# Substitutions at the interface of a nanobody and a bacterial toxin

The starting design was a nanobody of 121 residues, modelled against a bacterial toxin. Its CDR1 and CDR2 loops lay on a helical surface of the target, while CDR3 reached from that surface to a neighbouring strand.

Target sequence: MSKKYFLTRKAAIDFENIIKYTLEEWGLNQVSIYQNQLKNRLNAIVTFPDLGRKHPKLTTDIYYVSEGKHYIFYRQCDDGIEILRFLHHQMDIIKHISDEL

Starting nanobody sequence: QVQLVESGGGLVQPGGSLRLSCAASGITSYVYGMGWYRQAPGKQRELVARSYSSGATGYADSVKGRFTISRDNDKSTVYLQMNSLKPEDTAVYYCNILYYGDRYILDAGSWGQGTQVTVSS

Folding the sequences together gives this model.
Amino acid sequence: MSKKYFLTRKAAIDFENIIKYTLEEWGLNQVSIYQNQLKNRLNAIVTFPDLGRKHPKLTTDIYYVSEGKHYIFYRQCDDGIEILRFLHHQMDIIKHISDEL
Amino acid sequence: QVQLVESGGGLVQPGGSLRLSCAASGITSYVYGMGWYRQAPGKQRELVARSYSSGATGYADSVKGRFTISRDNDKSTVYLQMNSLKPEDTAVYYCNILYYGDRYILDAGSWGQGTQVTVSS
């Protein structure tokens, strides 16, 4: 089975909010660049799932990596990588991710 | 498979107008964005205009105020209205649609064969 990633509904909403903010603040060229950077990071996670770090206050199956101003939270599943959230570095990680667990 | 067919290009004089269309088929999931790119001979493909499902739109500085991106009600066709055309707008124009694949995978958009726009006197 080919490895793939899958966004949760919350992760998809997070991603679209990042796009909206970046377009409003920085314009079309920057949103295109950042969108590609985030997508490339997702593909890197699929290729090397162990790239991420664990957060000491989250469950042992949740990893995260950084890209630009956001953390990408993910876990491994039987058929791929589940992308849980895209959270800005300044957000309270525990508050915003606890409902995904 | 997503398939994209661009149309509406042609030869036009400077100051003229064209309306490009992009018909999309094979979309089975949520489209979150659509855009137009162009490529002139010997140049890199450049993003010209984009519209997101949020309602946000953006334009390259070189076309702002002259080009308008829009979509029909069934959301399977996207348009680029090009006014006040200049010789510098001469290029092959491509549409691109951003969508989630199966199970919310961010999929690479597909490219069609493009439609030629030529602006000359």

Numbering is sequential along each chain rather than by an antibody scheme, and residues belong to the nanobody unless assigned to the target. Tyr32 packed against target Phe15 and Ile19 and hydrogen-bonded to target Gln35. Tyr52 covered target Ile19 and Leu23, while Leu47 and Arg50 met target Leu28. In CDR3, Tyr100 rested on target Ala12 and Glu16, hydrogen-bonding to the latter. Residues 103 to 106 followed the target strand, and Arg103 formed a salt bridge with target Asp79.

None of these nanobodies was made or assayed, so all structures and binding effects are predictions. Each step modified the best design so far, called the template.

## Step 1: Tyrosine 32 to histidine, tyrosine 59 to phenylalanine, isoleucine 105 to valine

The variant carrying His32, Phe59 and Val105 was predicted to bind far worse, and it could not be placed reliably on the target. Histidine offers less hydrophobic surface than Tyr32 had presented to target Phe15 and Ile19, and valine shortened a side chain that had met target Lys4 and Phe6. Tyr59 had only grazed target Leu28. Reduced packing was a plausible cause, but no single substitution could be blamed.

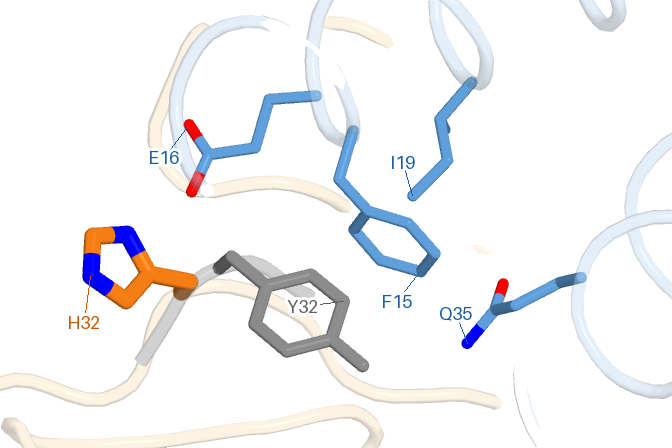
Tyrosine 32 (gray) to histidine (orange), overlaid on the template's pose, with target Phe15, Glu16, Ile19 and Gln35 in blue. Only one of the repeated predictions is pictured each time, with dashes for its possible hydrogen bonds; the text counts only contacts that most of the models share.

## Step 2: Glycine 58 to serine

Serine at position 58 was predicted to diminish binding greatly. Gly58, in CDR2, had made only marginal contact with target Leu23 and Leu28, so lost packing hardly explained why no convincing complex emerged. The position may need glycine's small size or backbone freedom.

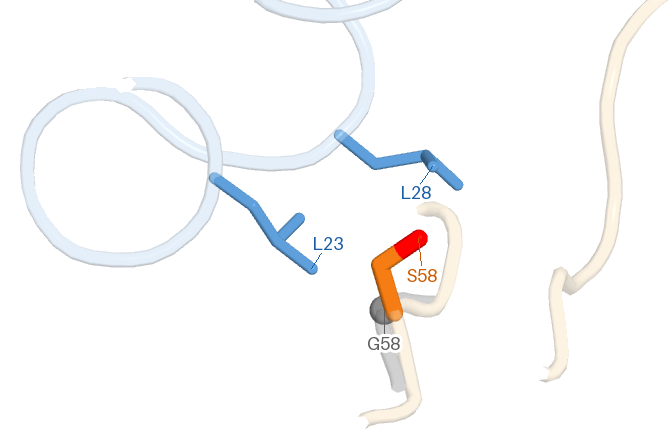
Glycine 58 to serine, overlaid on the template's pose near target Leu23 and Leu28.

## Step 3: Aspartate 107 to asparagine

With asparagine at position 107, the design was expected to bind about as well as the template, which was retained. Both side chains merely brushed target Lys39, suggesting that this CDR3 aspartate's charge contributed little.

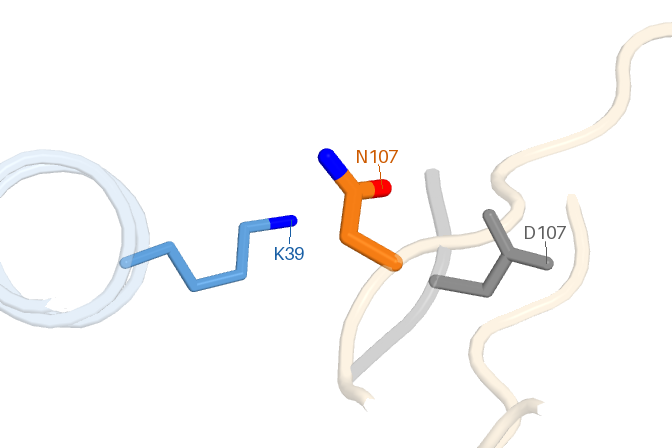
Aspartate 107 to asparagine, beside target Lys39.

## Step 4: Serine 29 to tyrosine, tyrosine 30 to arginine, leucine 106 to phenylalanine

Introducing Tyr29, Arg30 and Phe106 gave a much poorer predicted binder with no dependable placement. Leu106 had fitted against target Tyr5, Leu7 and Phe15, where a rigid ring may have been too bulky. In CDR1, Ser29 had lacked steady contact and Tyr30 had scarcely reached target Glu16, although their replacements could also have contributed.

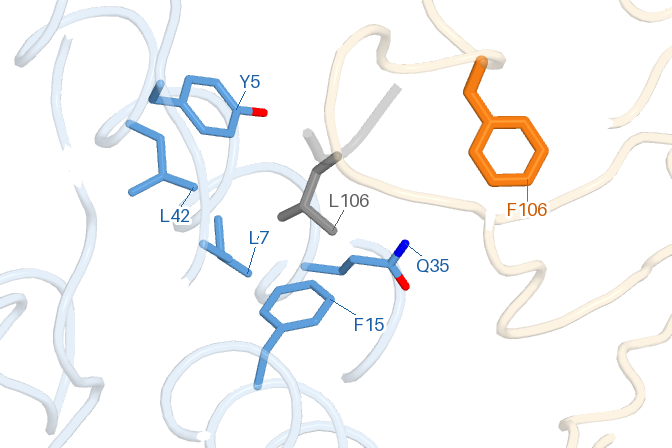
Leucine 106 to phenylalanine, overlaid on the template's pose among target Tyr5, Leu7 and Phe15.

## Step 5: Tyrosine 100 to asparagine

The Asn100 variant was expected to be a far weaker binder, and its position on the target was uncertain. Asparagine can form hydrogen bonds but cannot reproduce the broad ring that had rested on target Ala12 and Glu16, which suggested that packing mattered here.

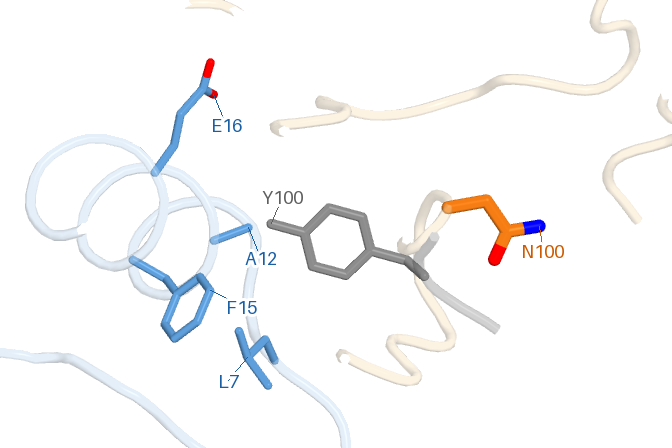
Tyrosine 100 to asparagine, with target Leu7, Ala12, Phe15 and Glu16.

## Step 6: Tyrosine 59 to phenylalanine, tyrosine 100 to phenylalanine, tyrosine 104 to valine

Together, Phe59, Phe100 and Val104 were predicted to boost binding, and this design became the template. Phe100 gave up the hydrogen bond to target Glu16 but extended its packing to target Leu7 and Phe15, a patch suited to a nonpolar ring. Tyr30 and Ser53 now hydrogen-bonded to that glutamate instead. Position 59 still only skimmed target Leu28.

The strand contacts also shifted. Val104 packed against target Tyr5, whereas Tyr104 had met target Leu7 and Ala12, and the backbone hydrogen bond with target Leu7 passed from residue 104 to Arg103. The salt bridge to target Asp79 disappeared, as did the packing of Ile105 on target Phe6 and Leu106 on target Leu7. The gain could not be assigned to any one substitution.

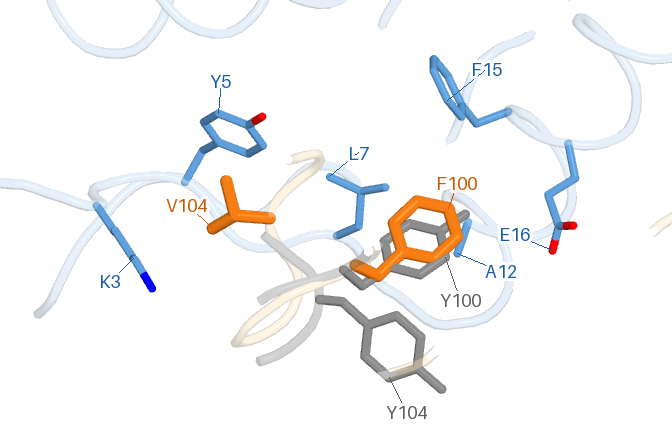
Tyrosine 100 to phenylalanine and tyrosine 104 to valine, with target Tyr5, Leu7, Ala12, Phe15 and Glu16.

## Step 7: Tyrosine 32 to arginine

Arginine at position 32 made a far poorer predicted binder than the new template, without a well-defined complex. Tyr32 had lain against target Phe15, Glu16 and Ile19 while hydrogen-bonding to target Gln35. Despite the nearby glutamate, a flexible, charged chain probably could not replace the ring on this largely hydrophobic surface.

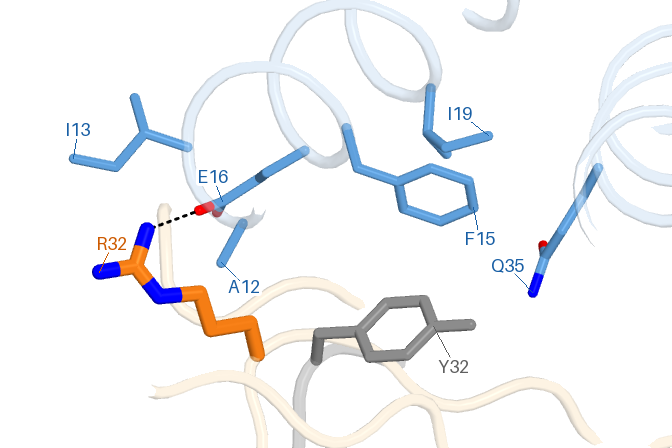
Tyrosine 32 to arginine, with target Phe15, Glu16, Ile19 and Gln35.

## Step 8: Phenylalanine 100 to isoleucine

The Ile100 design was predicted to bind much worse. Where phenylalanine had packed against target Leu7, Ala12, Phe15 and Glu16, isoleucine only grazed the leucine and alanine. Tyr32 also lost its packing on target Ile19, and both Tyr32 and Tyr52 lost hydrogen bonds to target Gln35. Hydrophobicity was apparently insufficient without the ring's reach and flat shape.

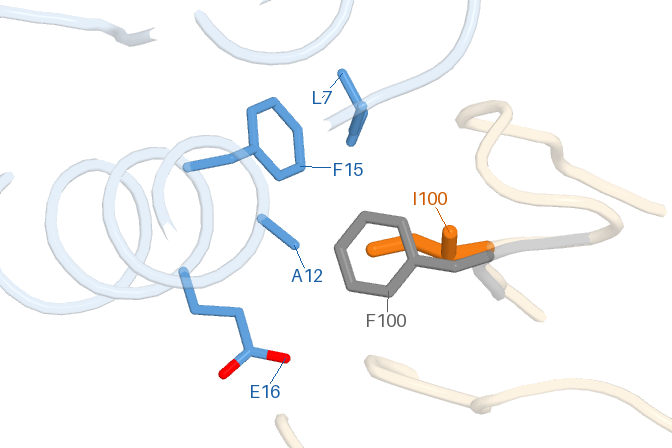
Phenylalanine 100 to isoleucine, with target Leu7, Ala12, Phe15 and Glu16.

## Step 9: Phenylalanine 59 to tyrosine, leucine 98 to arginine, phenylalanine 100 to tyrosine

Restoring Tyr59 and Tyr100 while adding Arg98 was predicted to diminish binding sharply, leaving no credible arrangement. Leu98 had lightly touched target Gln35, and a long, charged replacement may have disturbed CDR3. Both tyrosines had been accommodated in the starting design, but a hydroxyl at position 100 might have suited the rearranged packing on target Leu7 and Phe15 less well.

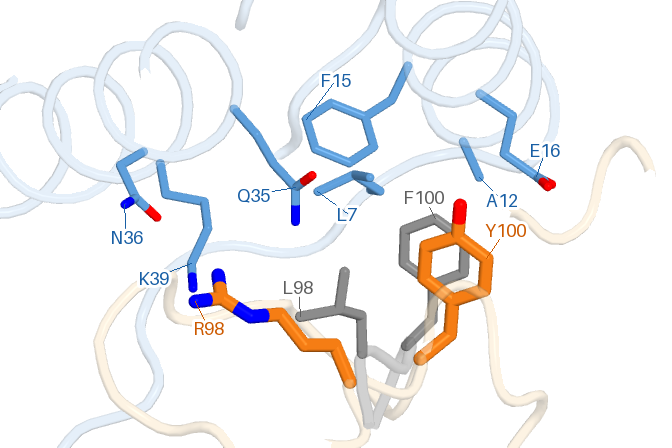
Phenylalanine 100 to tyrosine and leucine 98 to arginine, overlaid on the template's pose near target Leu7, Phe15, Gln35 and Lys39.

## Step 10: Phenylalanine 100 to asparagine

On this template too, Asn100 was expected to give a much weaker binder. No reliable complex was obtained, consistent with a small polar amide being unable to cover target Leu7, Ala12 and Phe15 as the ring had.

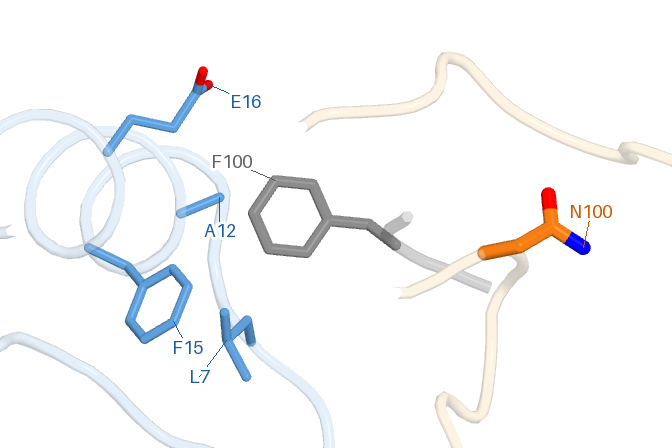
Phenylalanine 100 to asparagine, overlaid on the template's pose beside target Leu7, Ala12, Phe15 and Glu16.

## Step 11: Arginine 103 to tyrosine

Tyrosine at position 103 was predicted to diminish binding substantially. Arg103 had packed against target Phe6 and Leu7 and shared a backbone hydrogen bond with the latter, whereas tyrosine met target Lys4 instead. Tyr30, Tyr32 and Ile105 lost their packing on target Glu16, Ile19 and Lys39, respectively. The ring seemed to shift the loop along the strand, with effects across the interface.

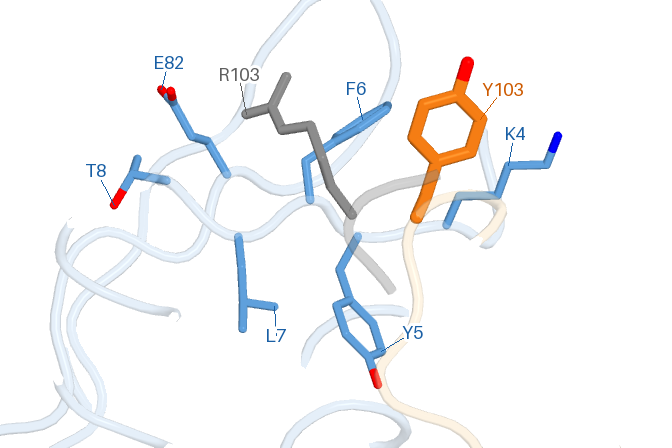
Arginine 103 to tyrosine, with target Lys4, Tyr5, Phe6 and Leu7.

## Step 12: Tyrosine 30 to histidine, tyrosine 32 to leucine, phenylalanine 59 to tyrosine

The combination of His30, Leu32 and Tyr59 was predicted to bind far worse, and its orientation was unresolved. Leucine could not supply the side-chain hydrogen bond from Tyr32 to target Gln35, and histidine may have fallen short of target Glu16, the partner of Tyr30. These CDR1 changes seemed likelier causes than peripheral position 59, though none was isolated.

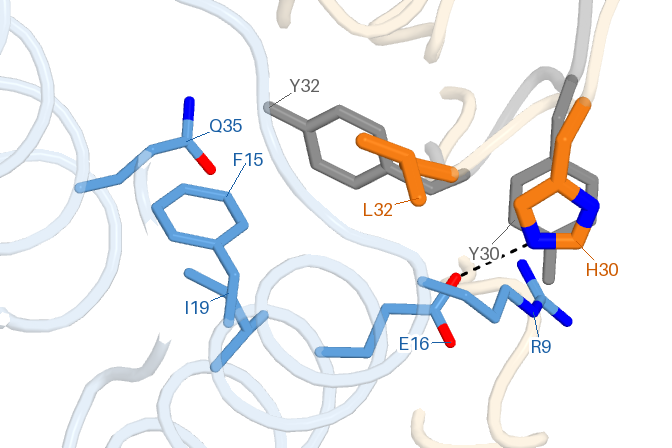
Tyrosine 32 to leucine and tyrosine 30 to histidine, with target Phe15, Glu16, Ile19 and Gln35.

## Step 13: Serine 54 to arginine

Arginine at position 54 left predicted binding essentially unchanged and was not carried forward. Ser54, in CDR2, had hardly touched target Lys20, while arginine packed against target Glu16. The added contact brought no evident benefit, perhaps because that glutamate already had polar partners.

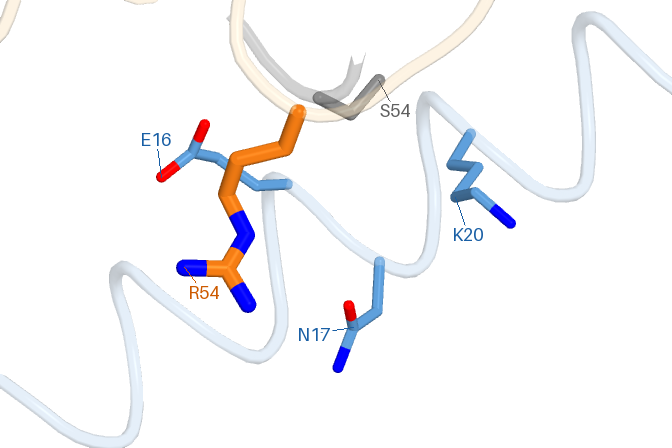
Serine 54 to arginine, with target Glu16, Asn17 and Lys20.

## Step 14: Tyrosine 32 to glycine, phenylalanine 100 to histidine, arginine 103 to proline

With Gly32, His100 and Pro103, the design was a far poorer predicted binder and had no trustworthy placement. Glycine removed one ring from target Phe15, histidine made the other smaller and more polar, and proline constrained the backbone that had paired with target Leu7. Any of these could have been responsible.

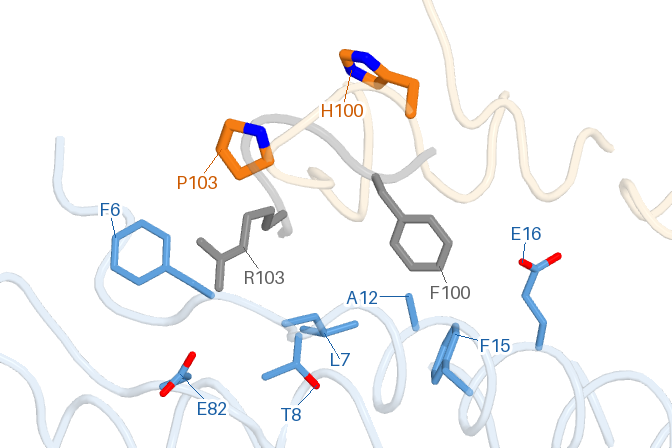
Arginine 103 to proline and phenylalanine 100 to histidine, overlaid on the template's pose near target Phe6, Leu7, Ala12 and Phe15.

## Step 15: Tyrosine 32 to leucine, arginine 50 to isoleucine, aspartate 107 to glutamate

The variant bearing Leu32, Ile50 and Glu107 was expected to be a much weaker binder, and its contacts could not be established. In the template, Arg50 had only skirted target Leu28, Ser32 and Gln35, as Asp107 had target Lys39. Losing the ring and hydroxyl of Tyr32 was therefore the most plausible cause, though not a demonstrated one.

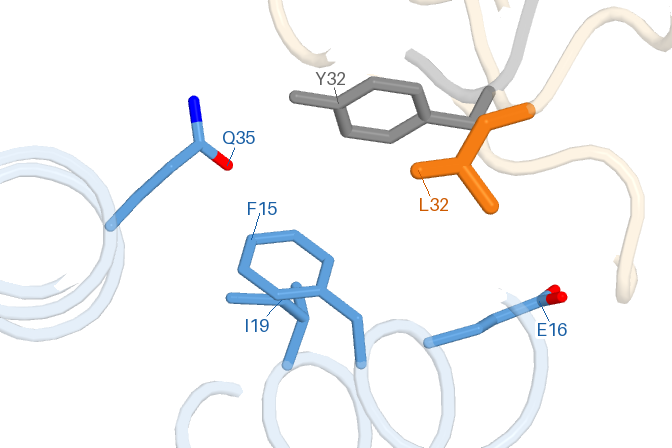
Tyrosine 32 to leucine, with target Phe15, Glu16, Ile19 and Gln35.

## Step 16: Glycine 101 to isoleucine

Isoleucine at position 101 was predicted to diminish binding severely, and no clear binding mode remained. Gly101 had made no persistent target contact, so the contacts offered no explanation. A branched residue may have hindered the bend that CDR3 needed between Phe100 and Arg103.

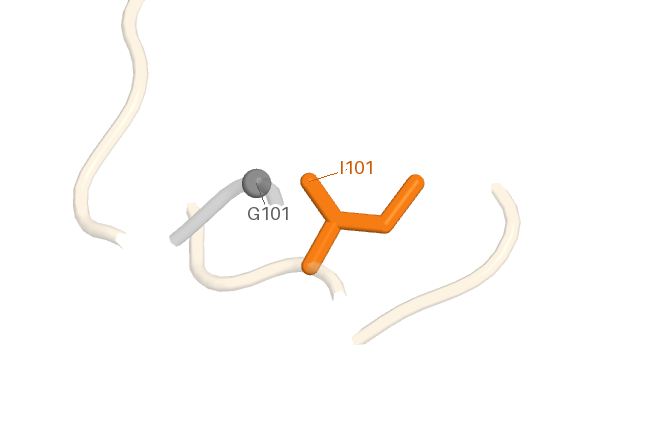
Glycine 101 to isoleucine, with no target residue near enough to be drawn.

## Step 17: Aspartate 107 to glutamate

With glutamate 107 as its only substitution, the design was predicted to bind better and became the template. The contacts did not explain this gain. Asp107 had brushed target Lys39, whereas Glu107 had no steady partner on the target. Tyr32 also lost its packing on target Ile19, and Tyr52 its hydrogen bond to target Gln35. The result did suggest that the loss in step 15 arose from the accompanying substitutions.

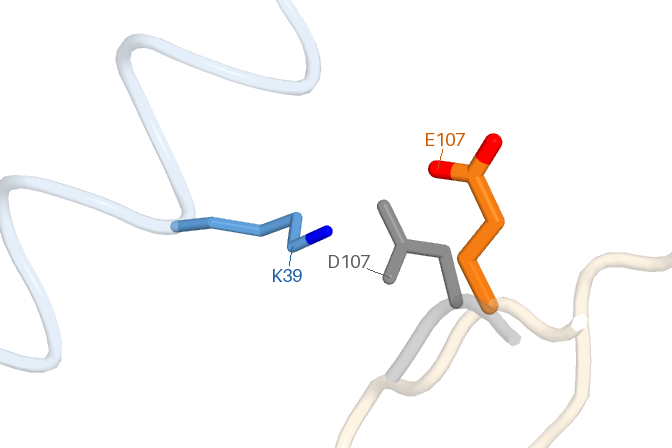
Aspartate 107 to glutamate, beside target Lys39.

## The final design and the target's preferences

The best design came from step 17 and combined tyrosine 59 to phenylalanine, tyrosine 100 to phenylalanine, tyrosine 104 to valine and aspartate 107 to glutamate. It was expected to be a far stronger binder than the starting design, although its interface was modelled with only moderate confidence.

Final nanobody sequence: QVQLVESGGGLVQPGGSLRLSCAASGITSYVYGMGWYRQAPGKQRELVARSYSSGATGFADSVKGRFTISRDNDKSTVYLQMNSLKPEDTAVYYCNILYFGDRVILEAGSWGQGTQVTVSS

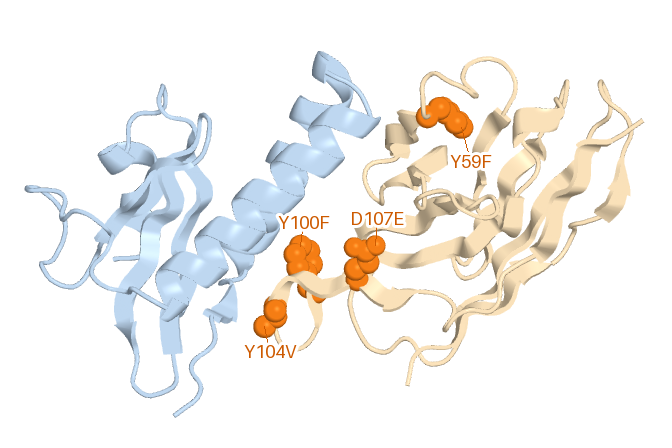
The final complex, with the target in pale blue, the nanobody in pale orange and the substituted side chains as orange spheres.

The predictions favored large aromatic side chains around target Phe15: a tyrosine at position 32, able also to hydrogen-bond to target Gln35, and a phenylalanine at position 100, introduced alongside Phe59 and Val104. Hydroxyl-bearing Tyr30 and Ser53 engaged target Glu16, while Tyr52 and Leu47 covered the hydrophobic surface of target Ile19, Leu23 and Leu28. Along the strand, Arg103 and Ile105 combined packing with backbone hydrogen bonds to target Leu7 and Tyr5, with nonpolar Val104 between them. Glutamate was preferred at position 107, for reasons that remained unclear.

The predictions disfavored non-aromatic residues at position 100, arginine at 32 and tyrosine at 103, and every combination that removed Tyr32 fared poorly. They also argued for keeping Gly58 and Gly101, whose replacement was costly even though they made little or no contact with the target.